User: Which surface of the target, a tick transposon protein from Ixodidae, does this minibinder cover?
Target: MQEFLELQTKRRLQSHETIVEYMYSKNAILNKAPYRLAEEERISLILSGIEDDTWAHPLAAQLCGTVTELIDRAALLDARRRTTLCAENDKKPSSSTASRGQG
Starting binder: SSEFSKYEIEVTATEAKAQRFIAFVSRMAKRHGFRVDAELKEPIRDDDGTPQYLLRLKLKLPPDPEENEILLYIIRMFFRAFRLRITIRKQ

The predicted pose of the binder on its target:
């Protein structure tokens, strides 16, 4: 139990990874909890590891009901920011992740 | 009564956030078999005139201290995700 708390507390969003990579990795750690975690409890723990207010505030405001929804919203927001910030440099990276224009 | 571990949480928040916190903790209580009693104190206004409520949650957690630690941590992190500092006091 204390091992789980330390493990999940140490897993925080790092500068070299995407928000989506973080969320998948954090959720996988939460699956190891000795305690059944509801989706909204998982969302709370995922968001608590995000120190960057440009992510933490808009994601908290989304009022997501599931981790899948949270990841989907984060992926959309990430794609929008990449388009806005680095439009000249963002040459449609080869990836399987959803983008804003992907229908 | 004395076989539960009793805690009190205090936080100041807008009414909308306070209701979300009450709902979250109440659903958590139902899932995990603990009890919560919520009280919204009379609001005060902040600098921009927005009413801020003192939310007091009285929790009756299971007697297992390790389970209590996890439950309290999850609750603390829920408030922290909204940038709210809370005070948790064992009674």
């Amino acid at each position: 139990m204390q091992e789980f708390l330390e493990l999940q507390t140490k897993r925080r969003l790092q500068s070299h990874e995407t928000i989506v990579e973080y969320m998948y990795s954090k959720n996988a750690i939460l699956n190891k909890a000795p305690y059944r975690l509801a989706e909204e409890e998982r969302i709370s723990l995922i968001l608590s590891g995000i120190e960057d207010d440009t992510w933490a505030h808009p994601l908290a405001a989304q009022l997501c009901g599931t981790v899948t929804e949270l990841i989907d919203r984060a992926a959309l927001l990430d794609a929008r920011r990449r388009t806005t910030l680095c439009a000249e440099n963002d040459k449609k990276p080869s990836s399987s992740t959803a983008s804003r224009g992907q229908g | 009564s004395s076989e539960f571990s009793k805690y009190e949480i205090e936080v100041t928040a807008t009414e909308a956030k306070a209701q979300r916190f009450i709902a979250f903790v109440s659903r958590m209580a139902k899932r995990h078999g603990f009890r919560v009693d919520a009280e919204l104190k009379e609001p005060i206004r902040d600098d921009d005139g927005t009413p801020q409520y003192l939310l007091r949650l009285k929790l009756k957690l299971p007697p297992d201290p390790e389970e209590n630690e996890i439950l309290l941590y999850i609750i603390r992190m829920f408030f922290r995700a909204f940038r709210l500092r809370i005070t948790i006091r064992k009674q």

Reply: A largely helical patch, where the target's acidic Glu40 and Glu41 lie near its more hydrophobic Leu5, Tyr35 and Leu45. All structures and binding changes here are computed, not measured.

User: Is the binder mutation H32R worth pursuing?

Reply: Yes, it is predicted to bind better. In helix 1, histidine hydrogen-bonds to target Glu41. Arginine makes that a salt bridge, stays against target Tyr35 and hydrogen-bonds to the target's Arg36 backbone. Its charge and reach probably suit this acidic spot. This mutant becomes the incumbent, the design that further mutations build on.

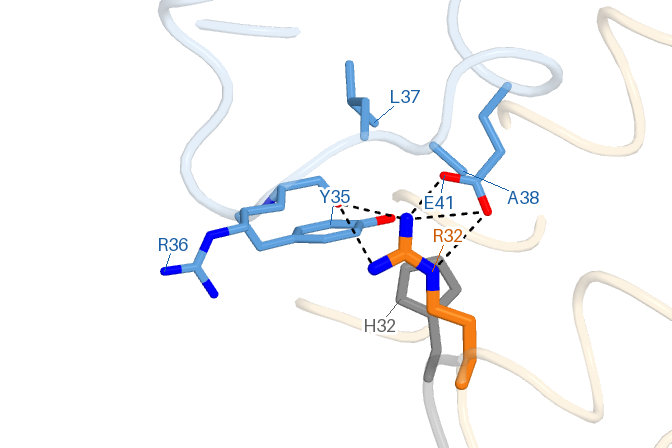
H32R, with the old side chain gray, the new one orange, and target Tyr35, Arg36, Leu37, Ala38 and Glu41 blue. Here and below, any dashes link polar atoms that lie close in one sampled model; some don't hold up in repeat predictions, and the text doesn't count them.

User: Can F24L with R83F be regarded as beneficial?

Reply: No, the pair is predicted to be detrimental. Leucine keeps helix 1 against target Glu40, but phenylalanine in the loop loses arginine's bonds to target Asp53 and the Ile50 and Glu51 backbone, plausibly the greater cost.

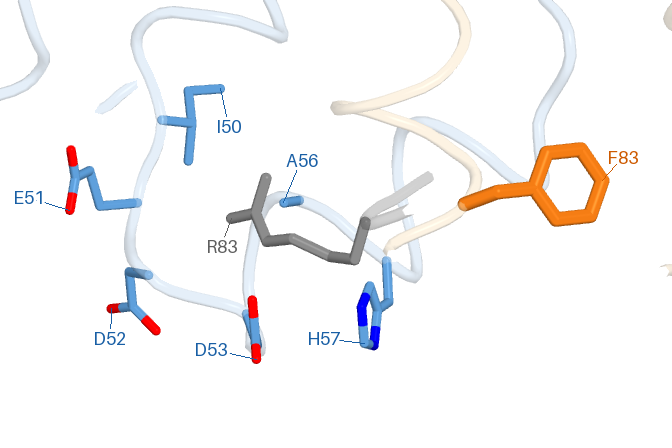
R83F beside target Ile50, Glu51 and Asp53.

User: Do R32D, E66M and I74T together weaken or strengthen binding?

Reply: They greatly weaken predicted binding, leaving no reliable pose. Aspartate may repel target Glu41, while threonine shrinks a helix 2 side chain that lay against target Glu41 and Leu45. Binder Glu66 had only grazed target Met1.

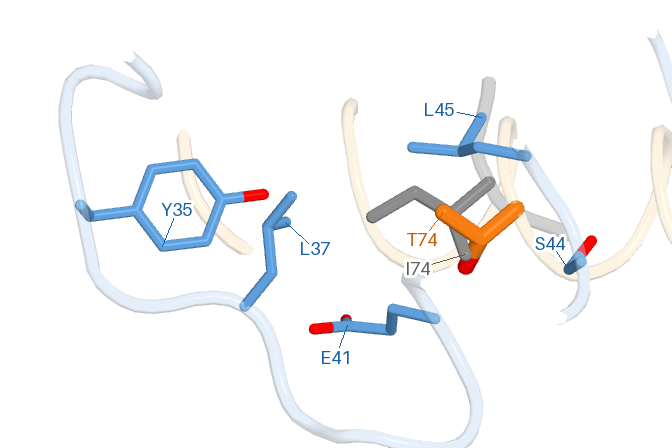
I74T near target Glu41, Ser44 and Leu45.

User: Would I regret ordering Y73H with R83K?

Reply: No, predicted binding improves, making this the incumbent. Histidine in helix 2 keeps target Leu5 and Gln8 but gives up Thr9 and Leu45. Lysine here holds only the target's Ile50 backbone. These thinner contacts don't explain the gain.

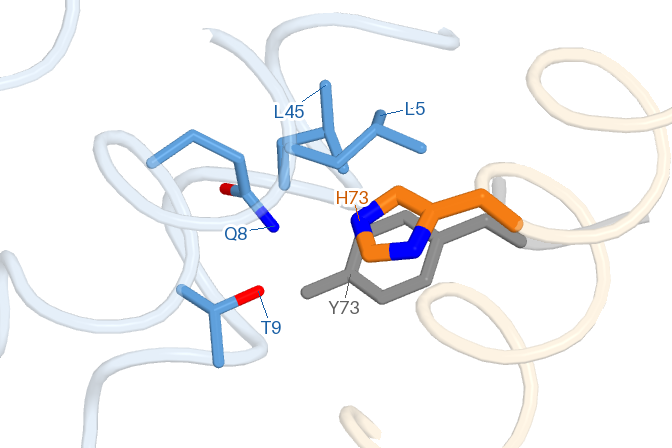
Y73H with target Leu5, Gln8, Thr9 and Leu45.

User: True or false: R32F makes a weaker binder.

Reply: True, far weaker in the prediction, with no dependable placement. Phenylalanine cannot supply arginine's salt bridge to target Glu41 or its backbone hydrogen bond, a likely reason.

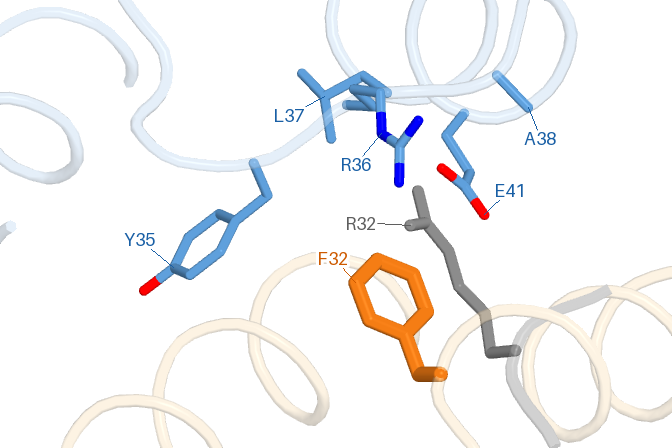
R32F near target Tyr35, Arg36 and Glu41.

User: Is the mutant with M28F and D64P worth pursuing?

Reply: Yes, it is expected to bind better and becomes the incumbent. Phenylalanine in helix 1 rests on target Glu41, which methionine only brushed, and binder Ile70 gains target Phe4. Proline makes no lasting target contact but might stiffen its loop. Either mutation could be responsible.

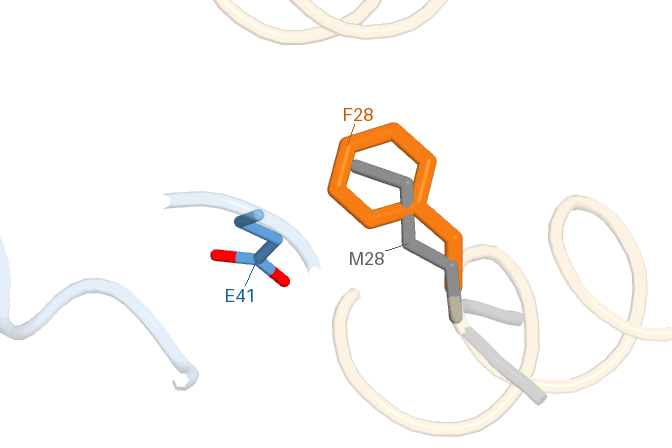
M28F beside target Glu41.

User: Are F24Y, R32K and I70V jointly beneficial?

Reply: No, they are predicted to be strongly detrimental. Tyrosine adds a hydrogen bond to target Ser44, and lysine keeps arginine's polar bonds but leaves target Tyr35. Valine in helix 2 loses target Phe4, Leu5 and Pro34, so reduced packing may be to blame.

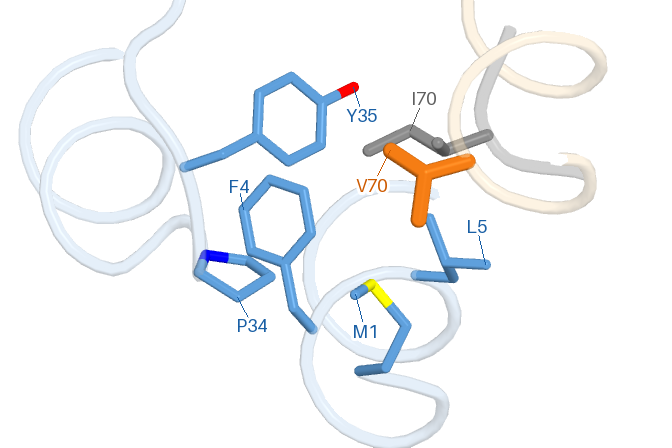
I70V with target Met1, Phe4, Leu5, Pro34 and Tyr35.

User: Does I70V with A81L weaken or strengthen binding?

Reply: It sharply weakens modelled binding, and the pose is uncertain. Valine may underfill isoleucine's hydrophobic site, while leucine may crowd the place where alanine meets target Leu47.

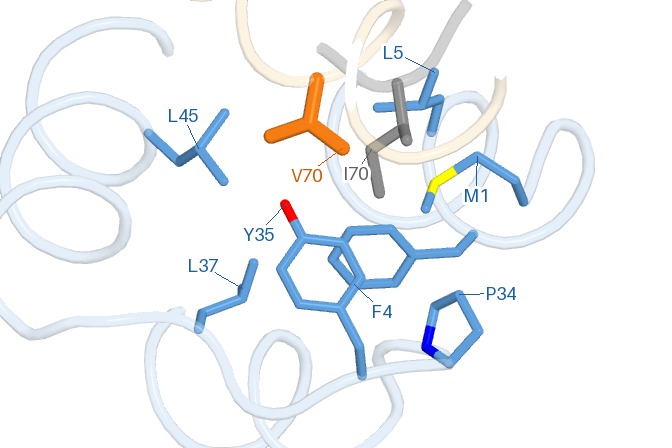
I70V near target Met1, Phe4, Tyr35 and Leu37.

User: Is I70F something I'd regret ordering?

Reply: Not really; predicted binding is about unchanged, and the incumbent stays. The ring keeps target Tyr35 and trades Met1, Phe4, Leu5 and Pro34 for Leu37, apparently an even exchange.

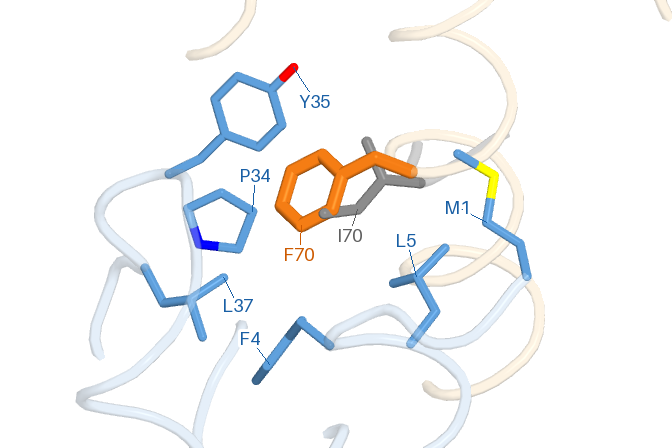
I70F among target Met1, Pro34, Tyr35 and Leu37.

User: True or false: R27K with H73W weakens binding.

Reply: True, computed binding falls steeply, without a trustworthy pose. Lysine might bridge from helix 1 to target Glu40 less well than arginine, or tryptophan might not fit beside target Leu5 and Gln8.

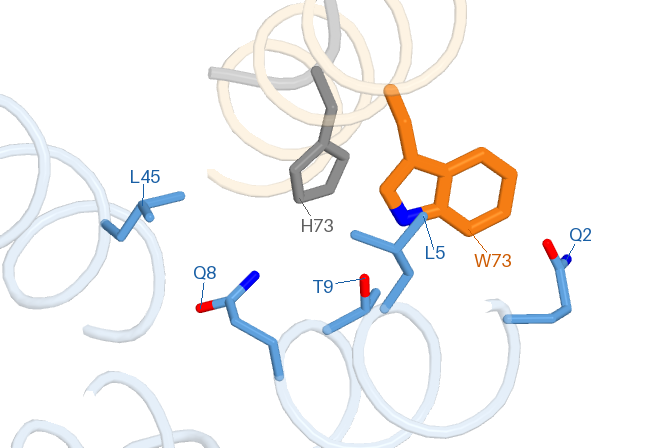
H73W near target Leu5, Gln8 and Thr9.

User: Is combining E67L, I70F and M77A worth pursuing?

Reply: Yes, this helix 2 mutant is predicted to bind better and becomes the incumbent. Leucine meets target Tyr35, where glutamate had no stable contact. Phenylalanine covers target Met1, Pro34, Tyr35 and Leu37, while alanine keeps target Leu45 but loses Ser48. Since I70F alone is neutral, the gain probably needs at least one of its companions.

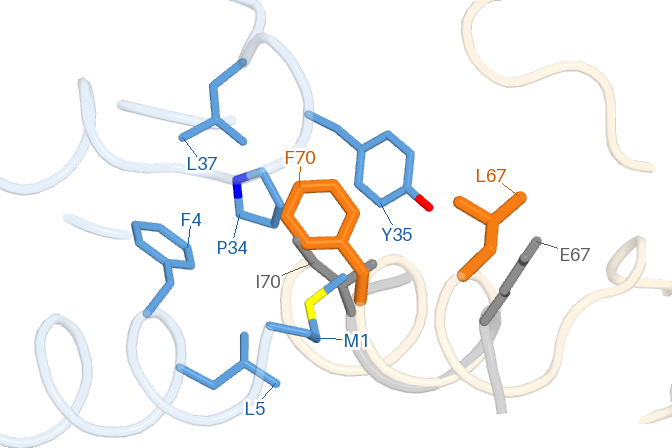
I70F and E67L with target Met1, Pro34, Tyr35 and Leu37.

User: Can F78H be considered beneficial?

Reply: No, it is highly detrimental to predicted binding, and no clear pose emerges. This helix 2 phenylalanine only skims target Ser44, so contacts don't explain the drop. It may support the binder's own fold.

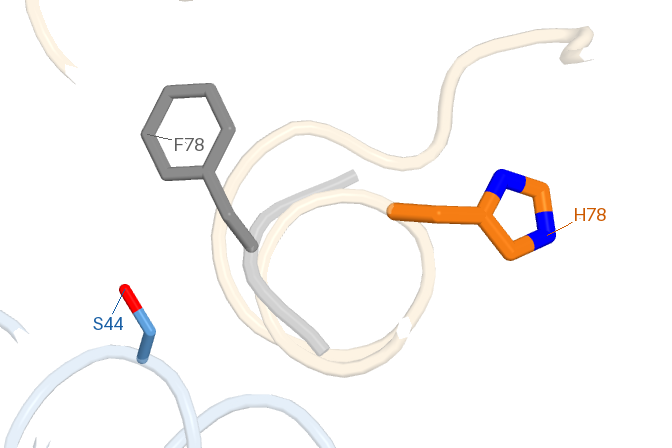
F78H laid onto the earlier design's pose, beside target Ser44.

User: Does R80Q weaken or strengthen binding?

Reply: Neither; predicted binding is steady, and the incumbent remains. Both side chains lie against target Ser48 from helix 2, suggesting the charge is dispensable.

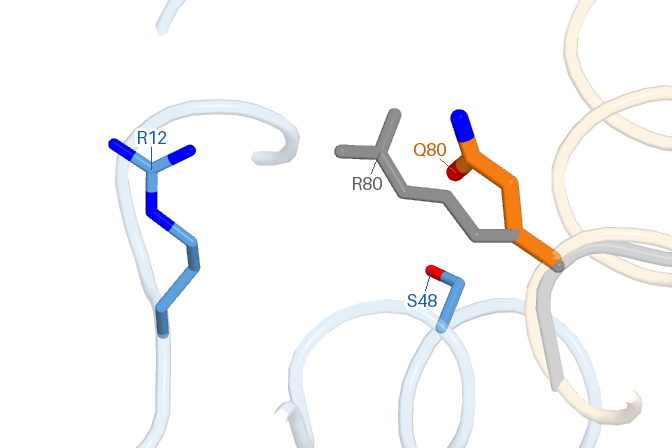
R80Q with target Arg12 and Ser48.

User: Would I regret ordering T12L, Q52L and F78H together?

Reply: Probably; expected binding gets much worse. Neither strand position, 12 or 52, engages the target before or after, and histidine has no stable contact. Elsewhere, packing against target Leu63 and Glu40 thins, and a bond to the target's Glu51 backbone goes. Given its effect alone, F78H could account for this.

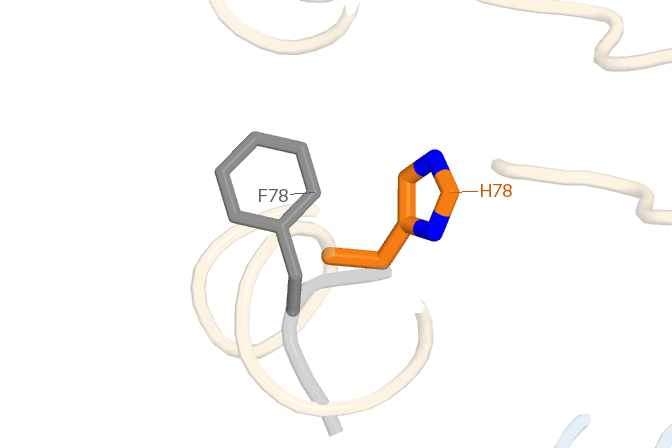
F78H with the old binder laid onto the new pose and no target residue close enough to draw.

User: True or false: F28L with E66R makes a weaker binder.

Reply: False; computed binding barely shifts, and the incumbent stands. Leucine still meets target Glu41, so a ring seems optional there. Arginine only brushes target Met1 and Tyr35, whereas glutamate rested on that methionine.

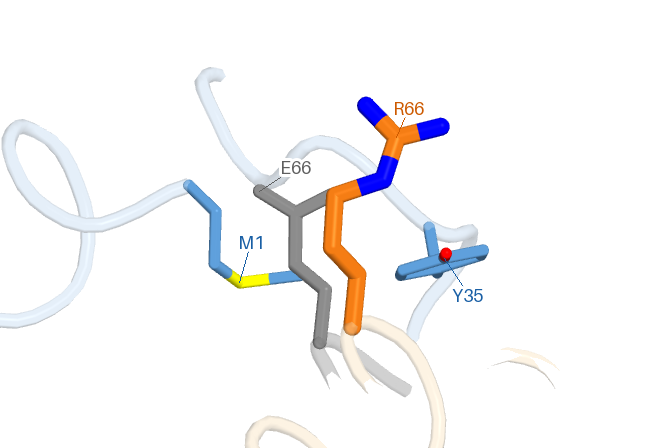
E66R near target Met1 and Tyr35.

User: Is the mutant with F24D, F28Q and R32W worth pursuing?

Reply: No, it is predicted to bind far worse. Aspartate loses phenylalanine's contact with target Glu40 and may repel it, and binder Arg31 loses its bridge there too. Glutamine and tryptophan hydrogen-bond to target Glu41, but binder Arg32's salt bridge is gone. Neutral hydrogen bonds seem poor compensation.

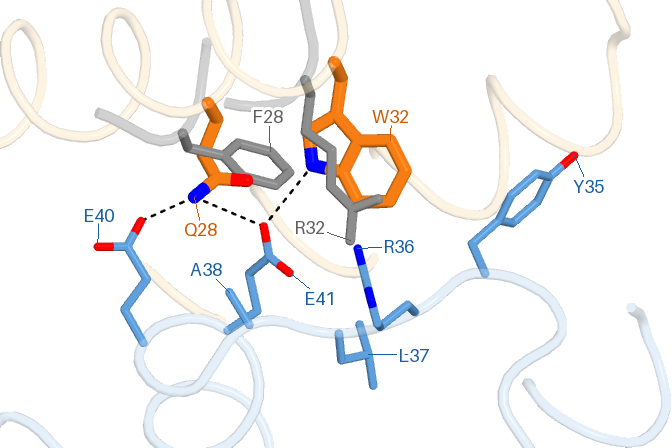
R32W and F28Q with target Tyr35, Glu40 and Glu41.

User: Can F70W, R80Y and K83N be regarded as beneficial?

Reply: No, they are modelled as detrimental. Tryptophan swaps target Pro34 for Leu5, and tyrosine keeps target Ser48. Asparagine is the likelier culprit, losing the incumbent lysine's salt bridge to target Asp53 and bonds to the Ile50 and Glu51 backbone.

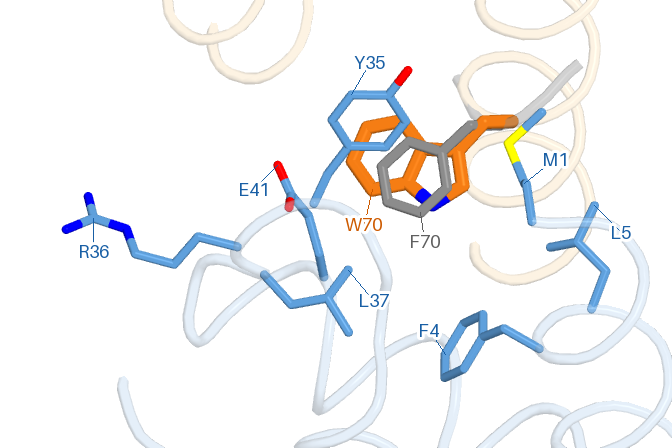
F70W among target Met1, Leu5, Tyr35 and Leu37.

User: Which design comes out best?

Reply: The incumbent carrying M28F, H32R, D64P, E67L, I70F, Y73H, M77A and R83K. It is predicted to bind far better than the start, with a confidently modelled interface.
Final binder: SSEFSKYEIEVTATEAKAQRFIAFVSRFAKRRGFRVDAELKEPIRDDDGTPQYLLRLKLKLPPPPELNEFLLHIIRAFFRAFKLRITIRKQ

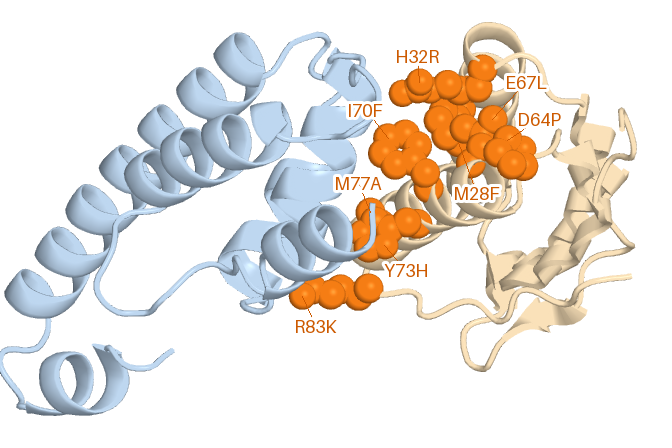
The final complex, target pale blue and binder pale orange, with side chains that differ from the start as orange spheres.

User: What does this target want from a binder?

Reply: The predictions favor positive charge facing target Glu40 and Glu41, supplied by binder Arg27, Arg31 and Arg32, with hydrophobic neighbors at 24 and 28. Arg32 has the most direct evidence.

Along binder helix 2, they favor hydrophobic side chains at 67 and 70 around target Tyr35, with isoleucine or phenylalanine serving at 70, and histidine at 73 near target Gln8. Binder position 83 appears to suit lysine or arginine, which can reach target Asp53 and the nearby backbone.

They argue against phenylalanine at binder position 32 and histidine at 78. Less certainly, because these come only in combinations, they disfavor acids at 24 or 32, smaller residues at 70 or 74, tryptophan at 73, leucine at 81 and an uncharged residue at 83.